A lone tyrosine stood on a helix of the target, a bacterial peroxiredoxin, as the only aromatic residue in a site made of alanine-rich helical surface and neighbouring loops and strands. The binder was a nanobody, and each round tested one or more swaps on the incumbent, the best design so far. All structures and binding effects described here were computed rather than measured.

Target sequence: MSDEMPKTVIMCNHGDSDSVMAALIMGAAAAATGDQVLMFFQPGAAKMLVKGELEKYNGLPGLPDPIYLYDSIVTLDGKFILCELGLPNKGIKKEDLREEVEVRMAADFLLMAEGAAKFFSY

Starting nanobody: QVQLQESGGGLVQPGGSLRLSCAASGFTFSSALMSWVRQAPGEGREWVSSIRPGSDKTYYADSVKGRFTIARDNVKNTLYLLMDSLKSDDTAVYYCARAAFEGYNVELSWGQGTQVTVSS

Structure prediction before any mutation:
Amino acid sequence: MSDEMPKTVIMCNHGDSDSVMAALIMGAAAAATGDQVLMFFQPGAAKMLVKGELEKYNGLPGLPDPIYLYDSIVTLDGKFILCELGLPNKGIKKEDLREEVEVRMAADFLLMAEGAAKFFSY
Amino acid sequence: QVQLQESGGGLVQPGGSLRLSCAASGFTFSSALMSWVRQAPGEGREWVSSIRPGSDKTYYADSVKGRFTIARDNVKNTLYLLMDSLKSDDTAVYYCARAAFEGYNVELSWGQGTQVTVSS
């Protein structure tokens, strides 16, 4: 714990705009408080990490640009991680994912999340 | 209006040192998360270091730990990055970034950057 940022874990398994935008807003807010944000996308939301998909939620009334939120999280050393099962389950090719996305097993993610004290699920 | 102005970049030999400065205005400096982020040619932005509001705890990317030191002067509203033992891999434009959550939005702002070039 000494040299690492405190961690906020955000699980996202729903790809609808309400769920994804809430996850991104909370992730960006956590990053802005100085936490390392670990965004873990399960198969139900995997499509949202494909290039071009988040952009579809731009312009929703009263909400920020999803790409602005995504980029803010990445800039502050947040991680976007896709559960590896999301690729075969949803027919997604790794090369179609946004450049910053890591593909990992759930067990690998749990090791990354060691010491986290803030958890959110969407 | 948030303003961030980086300075102190330059050309330096491997093993050399530089101190970057970022003059900040338009927000309560002591209450913001302040960070250094860098971008090498043809690459995405890479987080380098952050200093938290309040506690002033500091965090560093693995690639710079032990070589770089982030600090801030809340009286002068100035953020610093002290860079020692510079390597060619440190060549990049360095940006000072401010992050804050205001109302329902996250505000991420950065300046125009300062070029650091490490070459023999």

Residues are numbered sequentially along each chain, not by an antibody scheme, and swaps always refer to the binder.

## Round 1: L33P

When the binder underwent L33P, its complex with the target was predicted to form less readily. In CDR1, the first binding loop, Leu33 had rested against target Ala32 and Gly34. Proline met only target Thr33, and binder Arg52 lost its hydrogen bond to that residue's backbone. Proline's ring restricts the chain and reaches less far, which may have unsettled both contacts.

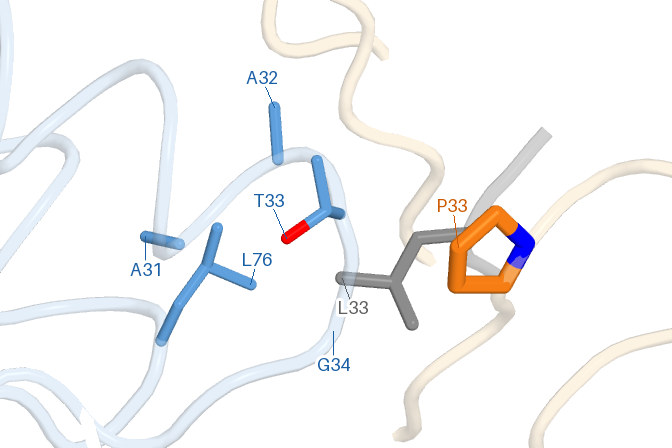
L33P is shown near target Ala32, Thr33 and Gly34, with the old side chain gray, the new one orange and target residues blue. Each close-up shows one of several predicted models, with close polar atoms joined by dashes; the text goes by what most predictions agree on, which may be fewer bonds.

## Round 2: L33W/A99V/L108W

Against the incumbent, the L33W/A99V/L108W variant lost on predicted affinity. Binder Trp33 hydrogen-bonded to the backbone of target Thr33. In CDR3, Val99 and Trp108 both reached target Leu76, and position 108 exchanged a backbone hydrogen bond to target Tyr68 for a bond to Ser72. However, binder Arg52 lost both its bonds to the target backbone, a cost that may have outweighed the additions.

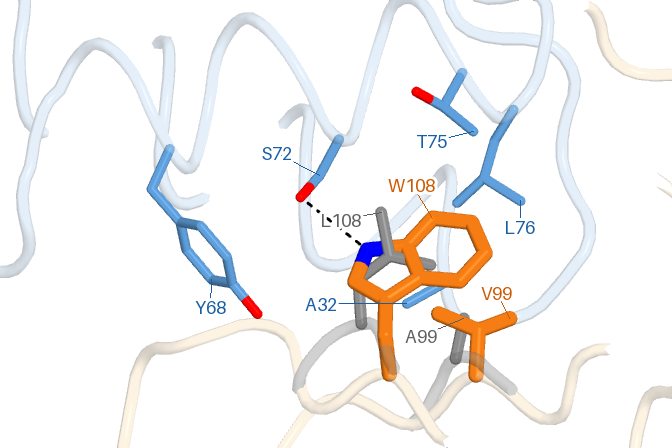
L108W and A99V are shown with target Ala32, Tyr68, Ser72 and Leu76.

## Round 3: S50G

The binder was changed by S50G, with essentially no net effect on modelled binding. Ser50 in CDR2 had only grazed target Met5, and glycine made no lasting contact, while binder Ala99 picked up target Leu76. The serine apparently contributed little, and the starting design remained the incumbent.

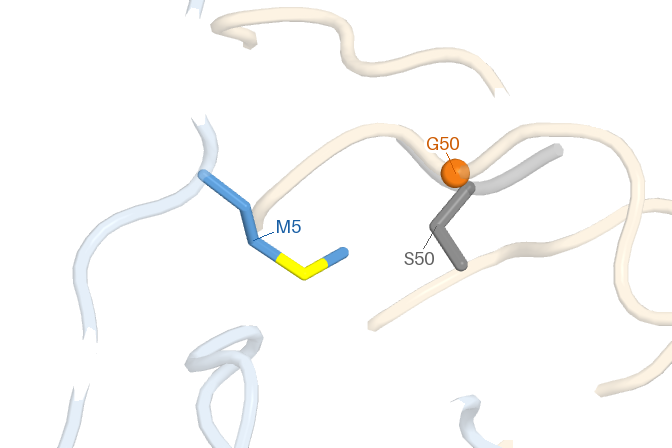
S50G is shown beside target Met5.

## Round 4: L33I

L33I was assessed, and the computed verdict was a loss. Like proline, isoleucine gave up target Ala32 and Gly34 for Thr33, and a new contact between binder Tyr104 and target Ile25 did not compensate. Isoleucine matches leucine in size but branches closer to the backbone, so shape probably mattered more than hydrophobicity in this setting.

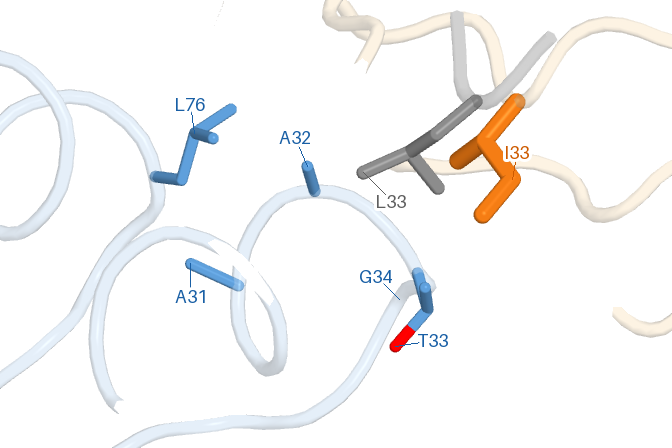
L33I is shown with target Ala32, Thr33 and Gly34.

## Round 5: S35Y/R52N/A99I

With S35Y/R52N/A99I, the complex was expected to form less readily. Tyr35 in CDR1 hydrogen-bonded to the backbone of target Ala31, and both it and binder Ile99 touched target Leu76. But Asn52 in CDR2 kept none of arginine's contacts, including the salt bridge to target Asp35, and binder Val106 lost its backbone bond to target Tyr68. Losing these polar links plausibly cost more than the new packing returned.

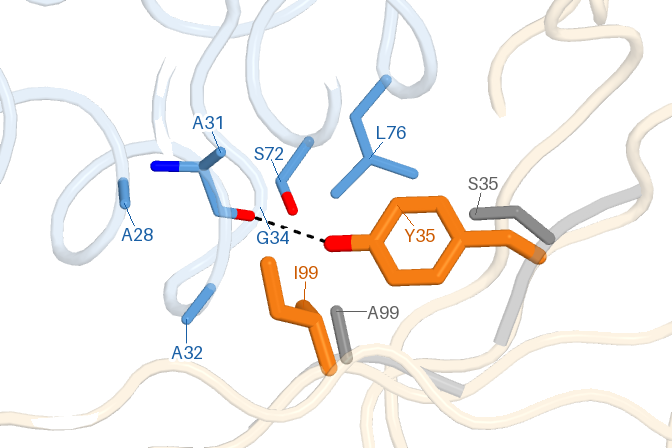
A99I and S35Y are shown with target Ala31, Ala32 and Leu76.

## Round 6: V106F

The V106F variant beat the incumbent on predicted affinity. Val106 in CDR3 had touched target Ala28 and made a backbone hydrogen bond to Tyr68. Phenylalanine gave up that bond but spread across target Ala28, Ala32, Tyr68, Leu69 and Ser72, while binder Leu108 gained target Leu76. Alanines leave room on a helix face, and a broad nonpolar ring probably covered it better than valine. V106F was carried forward.

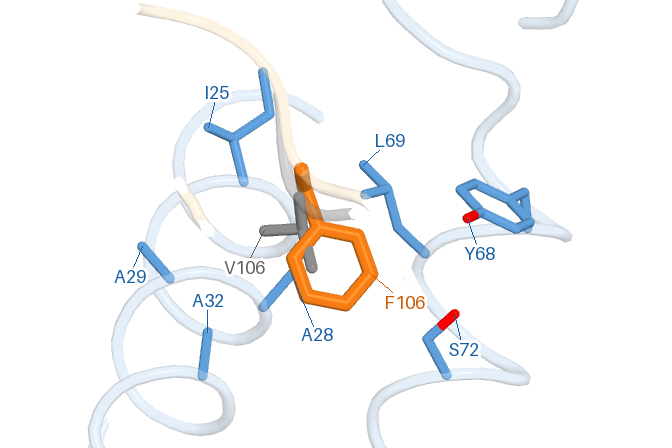
V106F is shown with target Ala28, Ala32, Tyr68, Leu69 and Ser72.

## Round 7: L108W

The binder received L108W, and what followed was a large impairment of predicted binding. Tryptophan kept leucine's backbone bond to target Tyr68 and its contacts with Thr75 and Leu76, but leaned on Tyr68 instead of Ser72. Binder Ala99 lost target Ala32, while binder Arg52 no longer sat near the like charge of target Lys118. These modest changes did not explain so steep a drop.

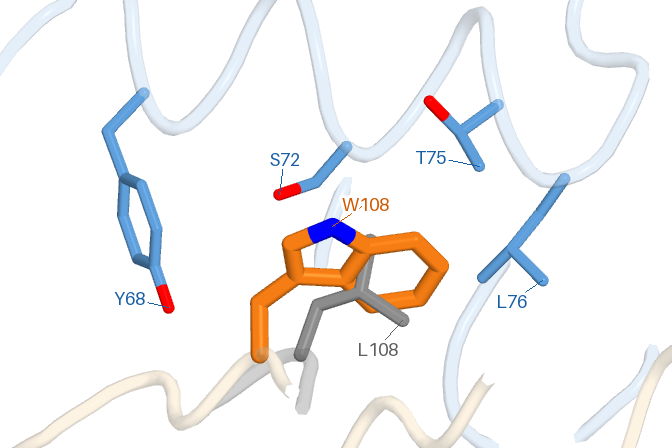
L108W is shown with target Tyr68, Ser72, Thr75 and Leu76.

## Round 8: Y59T/A99W/F106Y

For Y59T/A99W/F106Y, the computed verdict was a heavy loss. Tyr59 in CDR2 had lain along target Asp3 to Pro6, while binder Ala99 and Phe106 faced the helices. The variant could not be placed reliably, so its contacts were unknown. Crowding by tryptophan or burial of the new tyrosine's hydroxyl were possible causes, but neither was isolated.

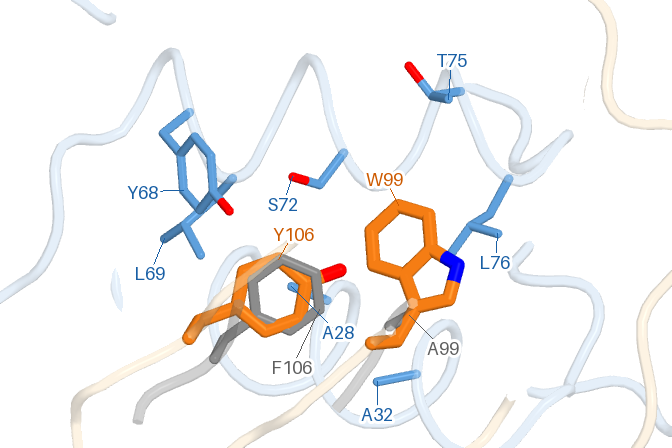
F106Y and A99W are shown with target Ala28, Ala32, Tyr68 and Leu76.

## Round 9: Y59D/E107K/L108Q

After Y59D/E107K/L108Q, the complex was predicted to form far less readily. Binder Asp59 retained only Met5 from the target's N-terminal stretch, and Lys107 in CDR3 lost glutamate's faint touch on target Tyr68. Binder Gln108 hydrogen-bonded to target Ser72 but surrendered Leu76 and the backbone bond to Tyr68. Polar side chains at binder positions 59 and 108 seemed poor substitutes for hydrophobic ones.

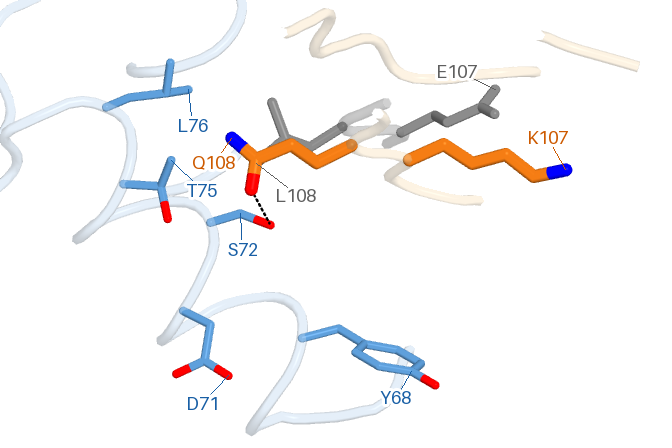
L108Q and E107K are shown with target Tyr68, Asp71, Ser72 and Thr75.

## Round 10: S30D/G54Y/A99S/F106V

Against the incumbent, S30D/G54Y/A99S/F106V lost badly on modelled affinity. Binder positions 30 in CDR1 and 54 in CDR2 had no stable contact before or after, and Ser99 touched target Ala32 as alanine had. Binder Val106 recovered its backbone bond to target Tyr68 but let go of Leu69 and Ser72. Given round 6, removing the ring was probably part of the cost.

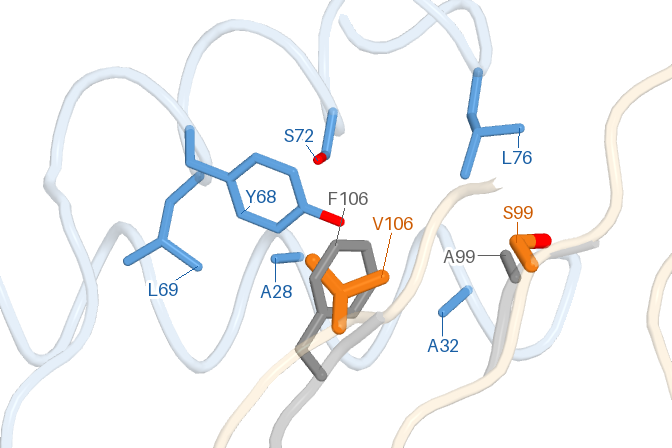
F106V and A99S are shown with target Ala28, Ala32, Tyr68 and Leu69.

## Round 11: L33A/Y59L/A99F/L108W

The binder was changed by L33A/Y59L/A99F/L108W, and predicted binding was enhanced. The nanobody settled into a shifted position. Where binder Ala99 had met only target Ala32, phenylalanine also reached Ala28, Ser72 and Leu76. Binder Trp108 lay against target Tyr68, Ser72, Thr75 and Leu76, hydrogen-bonding to Ser72 instead of Tyr68. The smaller binder Ala33 touched target Thr33, and binder Leu59 met target Met5 and Gln36.

Binder Phe106 gained target Ile25, Ala29 and a backbone bond to Tyr68, although binder Val37, Trp47 and Phe101 shed contacts. L108W alone had fared very poorly, so its effect evidently depended on its neighbours. Perhaps trimming binder position 33 let the large rings seat together, but no single swap could take the credit. All four were carried forward.

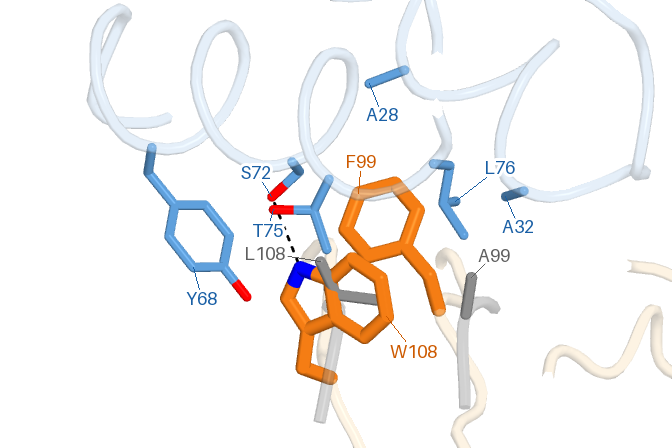
L108W and A99F are shown with target Ala28, Ala32, Tyr68, Ser72 and Leu76.

## Round 12: R52K/E102S/Y104G

R52K/E102S/Y104G was assessed, and the computed verdict was a gain. Binder Lys52 reproduced arginine's contacts with target Pro6 and Gly34, its bond to the Thr33 backbone and its salt bridge to Asp35, still near the target's Lys118. CDR3 positions 102 and 104 had no persistent contact in either form. Binder Leu59 moved from target Met5 to Pro6 and Asp35. The contacts offered no clear reason for the gain, and the variant became the incumbent.

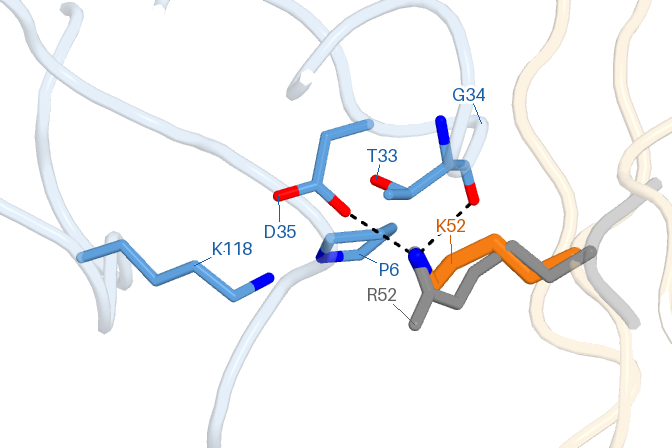
R52K is shown with target Pro6, Thr33, Gly34, Asp35 and Lys118.

## Round 13: A33K/K52Y/P53S/F99Y

Once the binder underwent A33K/K52Y/P53S/F99Y, the complex was expected to form much less readily. No dependable arrangement emerged from which to read contacts. Binder Pro53 had only brushed target Thr33, but the other swaps removed the positive charge at 52 that paired with target Asp35, placed a long charged chain at 33 and added a hydroxyl to a ring facing mostly nonpolar residues. Any of these might have hurt.

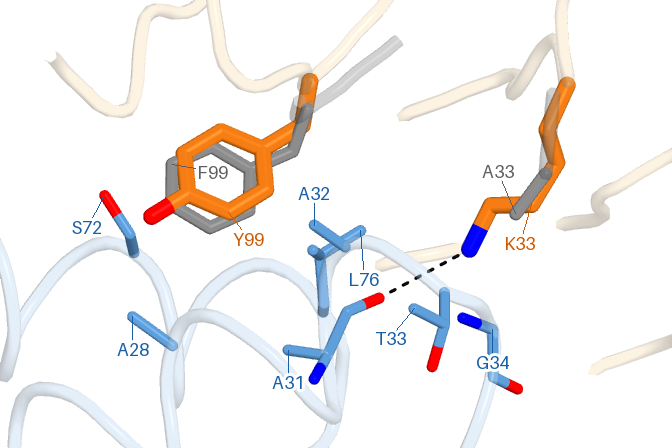
F99Y and A33K are shown with target Ala28, Ala32, Thr33 and Leu76.

## Round 14: A33L/F106V/W108L

The A33L/F106V/W108L variant fell far behind the incumbent on predicted affinity. With these three starting residues restored, the binder shifted on the target. Its Leu33 reached target Ala32, Gly34 and Leu76 instead of Thr33, but its Val106 lost target Ile25, Ala29 and Leu69, and its Leu108 merely skimmed target Tyr68. Binder Phe99 apparently could not sustain the arrangement alone.

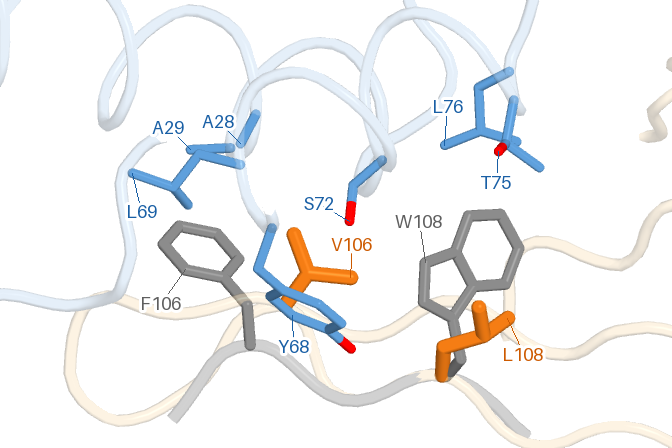
F106V and W108L are shown with target Ala28, Tyr68, Ser72 and Leu76.

## Round 15: F29L/A32Y/F106V

The binder took on F29L/A32Y/F106V, and modelled binding was impaired. Neither CDR1 position engaged the target steadily, before or after. Binder Val106 touched target Tyr68 and Leu69 but lost its backbone bond and left Ile25, Ala28 and Ala29. Binder Phe101 took over that patch, seemingly without making up the difference.

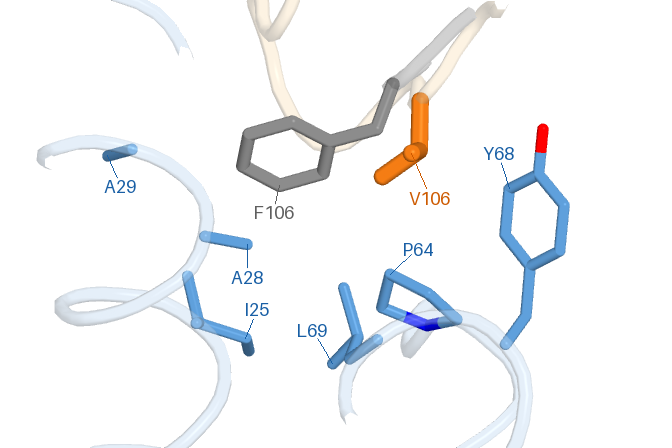
F106V is shown with target Ile25, Ala28, Ala29, Tyr68 and Leu69.

## Round 16: S35T/S50P/F99I/E107D

On S35T/S50P/F99I/E107D, the computed verdict was a large loss. Binder Ser35, Ser50 and Glu107 had made only glancing contacts, whereas Phe99 had spanned target Ala28, Ala31, Ala32, Ser72 and Leu76. The variant's placement was too uncertain to interpret. Losing that ring was one plausible cause, and backbone strain from proline was another.

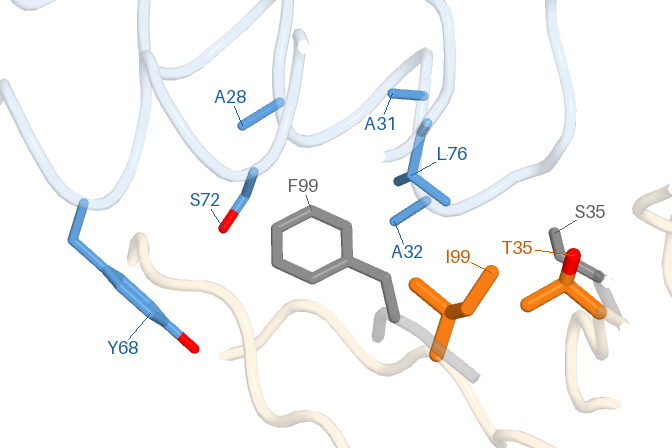
F99I and S35T are shown with target Ala28, Ala31, Ala32 and Leu76.

## Round 17: W108L

With W108L, the complex was predicted to form less readily. Leucine still touched target Ser72, Thr75 and Leu76 and made a backbone bond to Tyr68, but lacked tryptophan's packing against Tyr68 and its bond to Ser72. Binder Phe106 lost its own bond to target Tyr68, and binder Leu59 lost target Asp35. The preference seen in round 7 had reversed, suggesting that tryptophan paid off only in the remodelled interface.

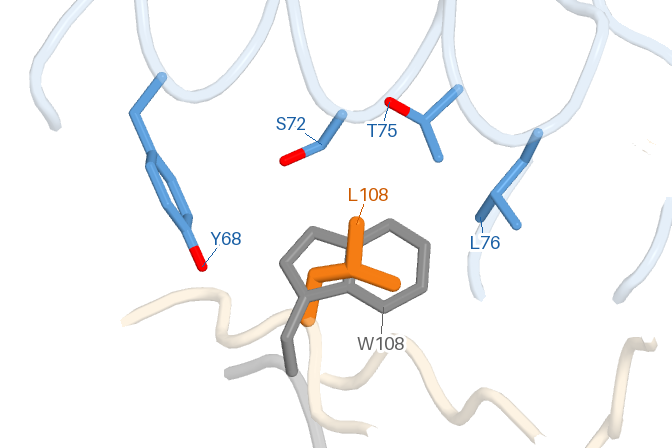
W108L is shown with target Tyr68, Ser72, Thr75 and Leu76.

## Round 18: A32Y/L59Y/S102D/F106V

Against the incumbent, A32Y/L59Y/S102D/F106V lost on predicted affinity. Binder positions 32 and 102 remained without firm contacts. Binder Tyr59 exchanged target Pro6, Asp35 and Gln36 for Met5, and binder Lys57 lost its bond to the backbone of target Glu4. Binder Val106 met target Pro64, Tyr68 and Leu69, again leaving Ile25, Ala28 and Ala29 to binder Phe101. Changes in either region could have contributed.

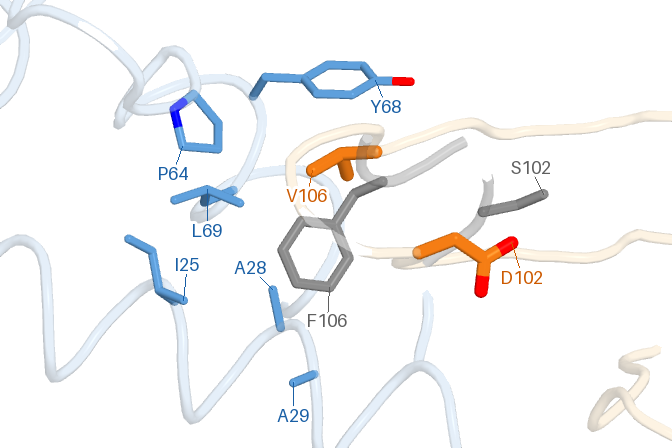
F106V and S102D are shown with target Ile25, Ala28, Pro64 and Tyr68.

## What the target favored

The best design was the incumbent from round 12, carrying L33A/R52K/Y59L/A99F/E102S/Y104G/V106F/L108W. It was predicted to bind far better than the starting nanobody, and its interface was modelled with confidence.

Final nanobody: QVQLQESGGGLVQPGGSLRLSCAASGFTFSSAAMSWVRQAPGEGREWVSSIKPGSDKTLYADSVKGRFTIARDNVKNTLYLLMDSLKSDDTAVYYCARFAFSGGNFEWSWGQGTQVTVSS

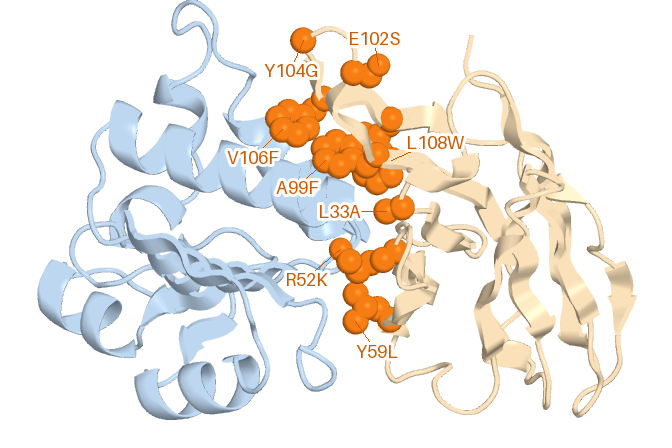
The whole final complex is shown with the target pale blue, the binder pale orange and side chains that differ from the start as orange spheres.

The predictions favored a group of CDR3 aromatics across the target's helices. Binder Phe106 covered target Ile25, Ala28, Ala29 and Leu69, binder Phe99 bridged the target's alanines to Ser72 and Leu76, and binder Trp108 lay against target Tyr68 while bonding to Ser72. Single swaps supported Phe106 and, in the final setting only, Trp108. Phe99 arrived together with a small Ala33 and a nonpolar Leu59, so the separate worth of these binder residues stayed uncertain.

Beside the helices, the favored designs kept a long positive side chain, lysine or arginine, at binder position 52 to meet target Asp35 and the Thr33 backbone. Binder Lys57 and Leu59 flanked it at target Pro6, while framework Trp47 and Trp110 covered target Thr75 to Asp77.

The predictions disfavored proline or isoleucine at binder position 33, valine at 106, and tryptophan at 108 without its accompanying swaps. On the weaker evidence of combined swaps, they also argued against removing the charge at 52 or putting more polar side chains at 59, 99 and 106, or glutamine at 108.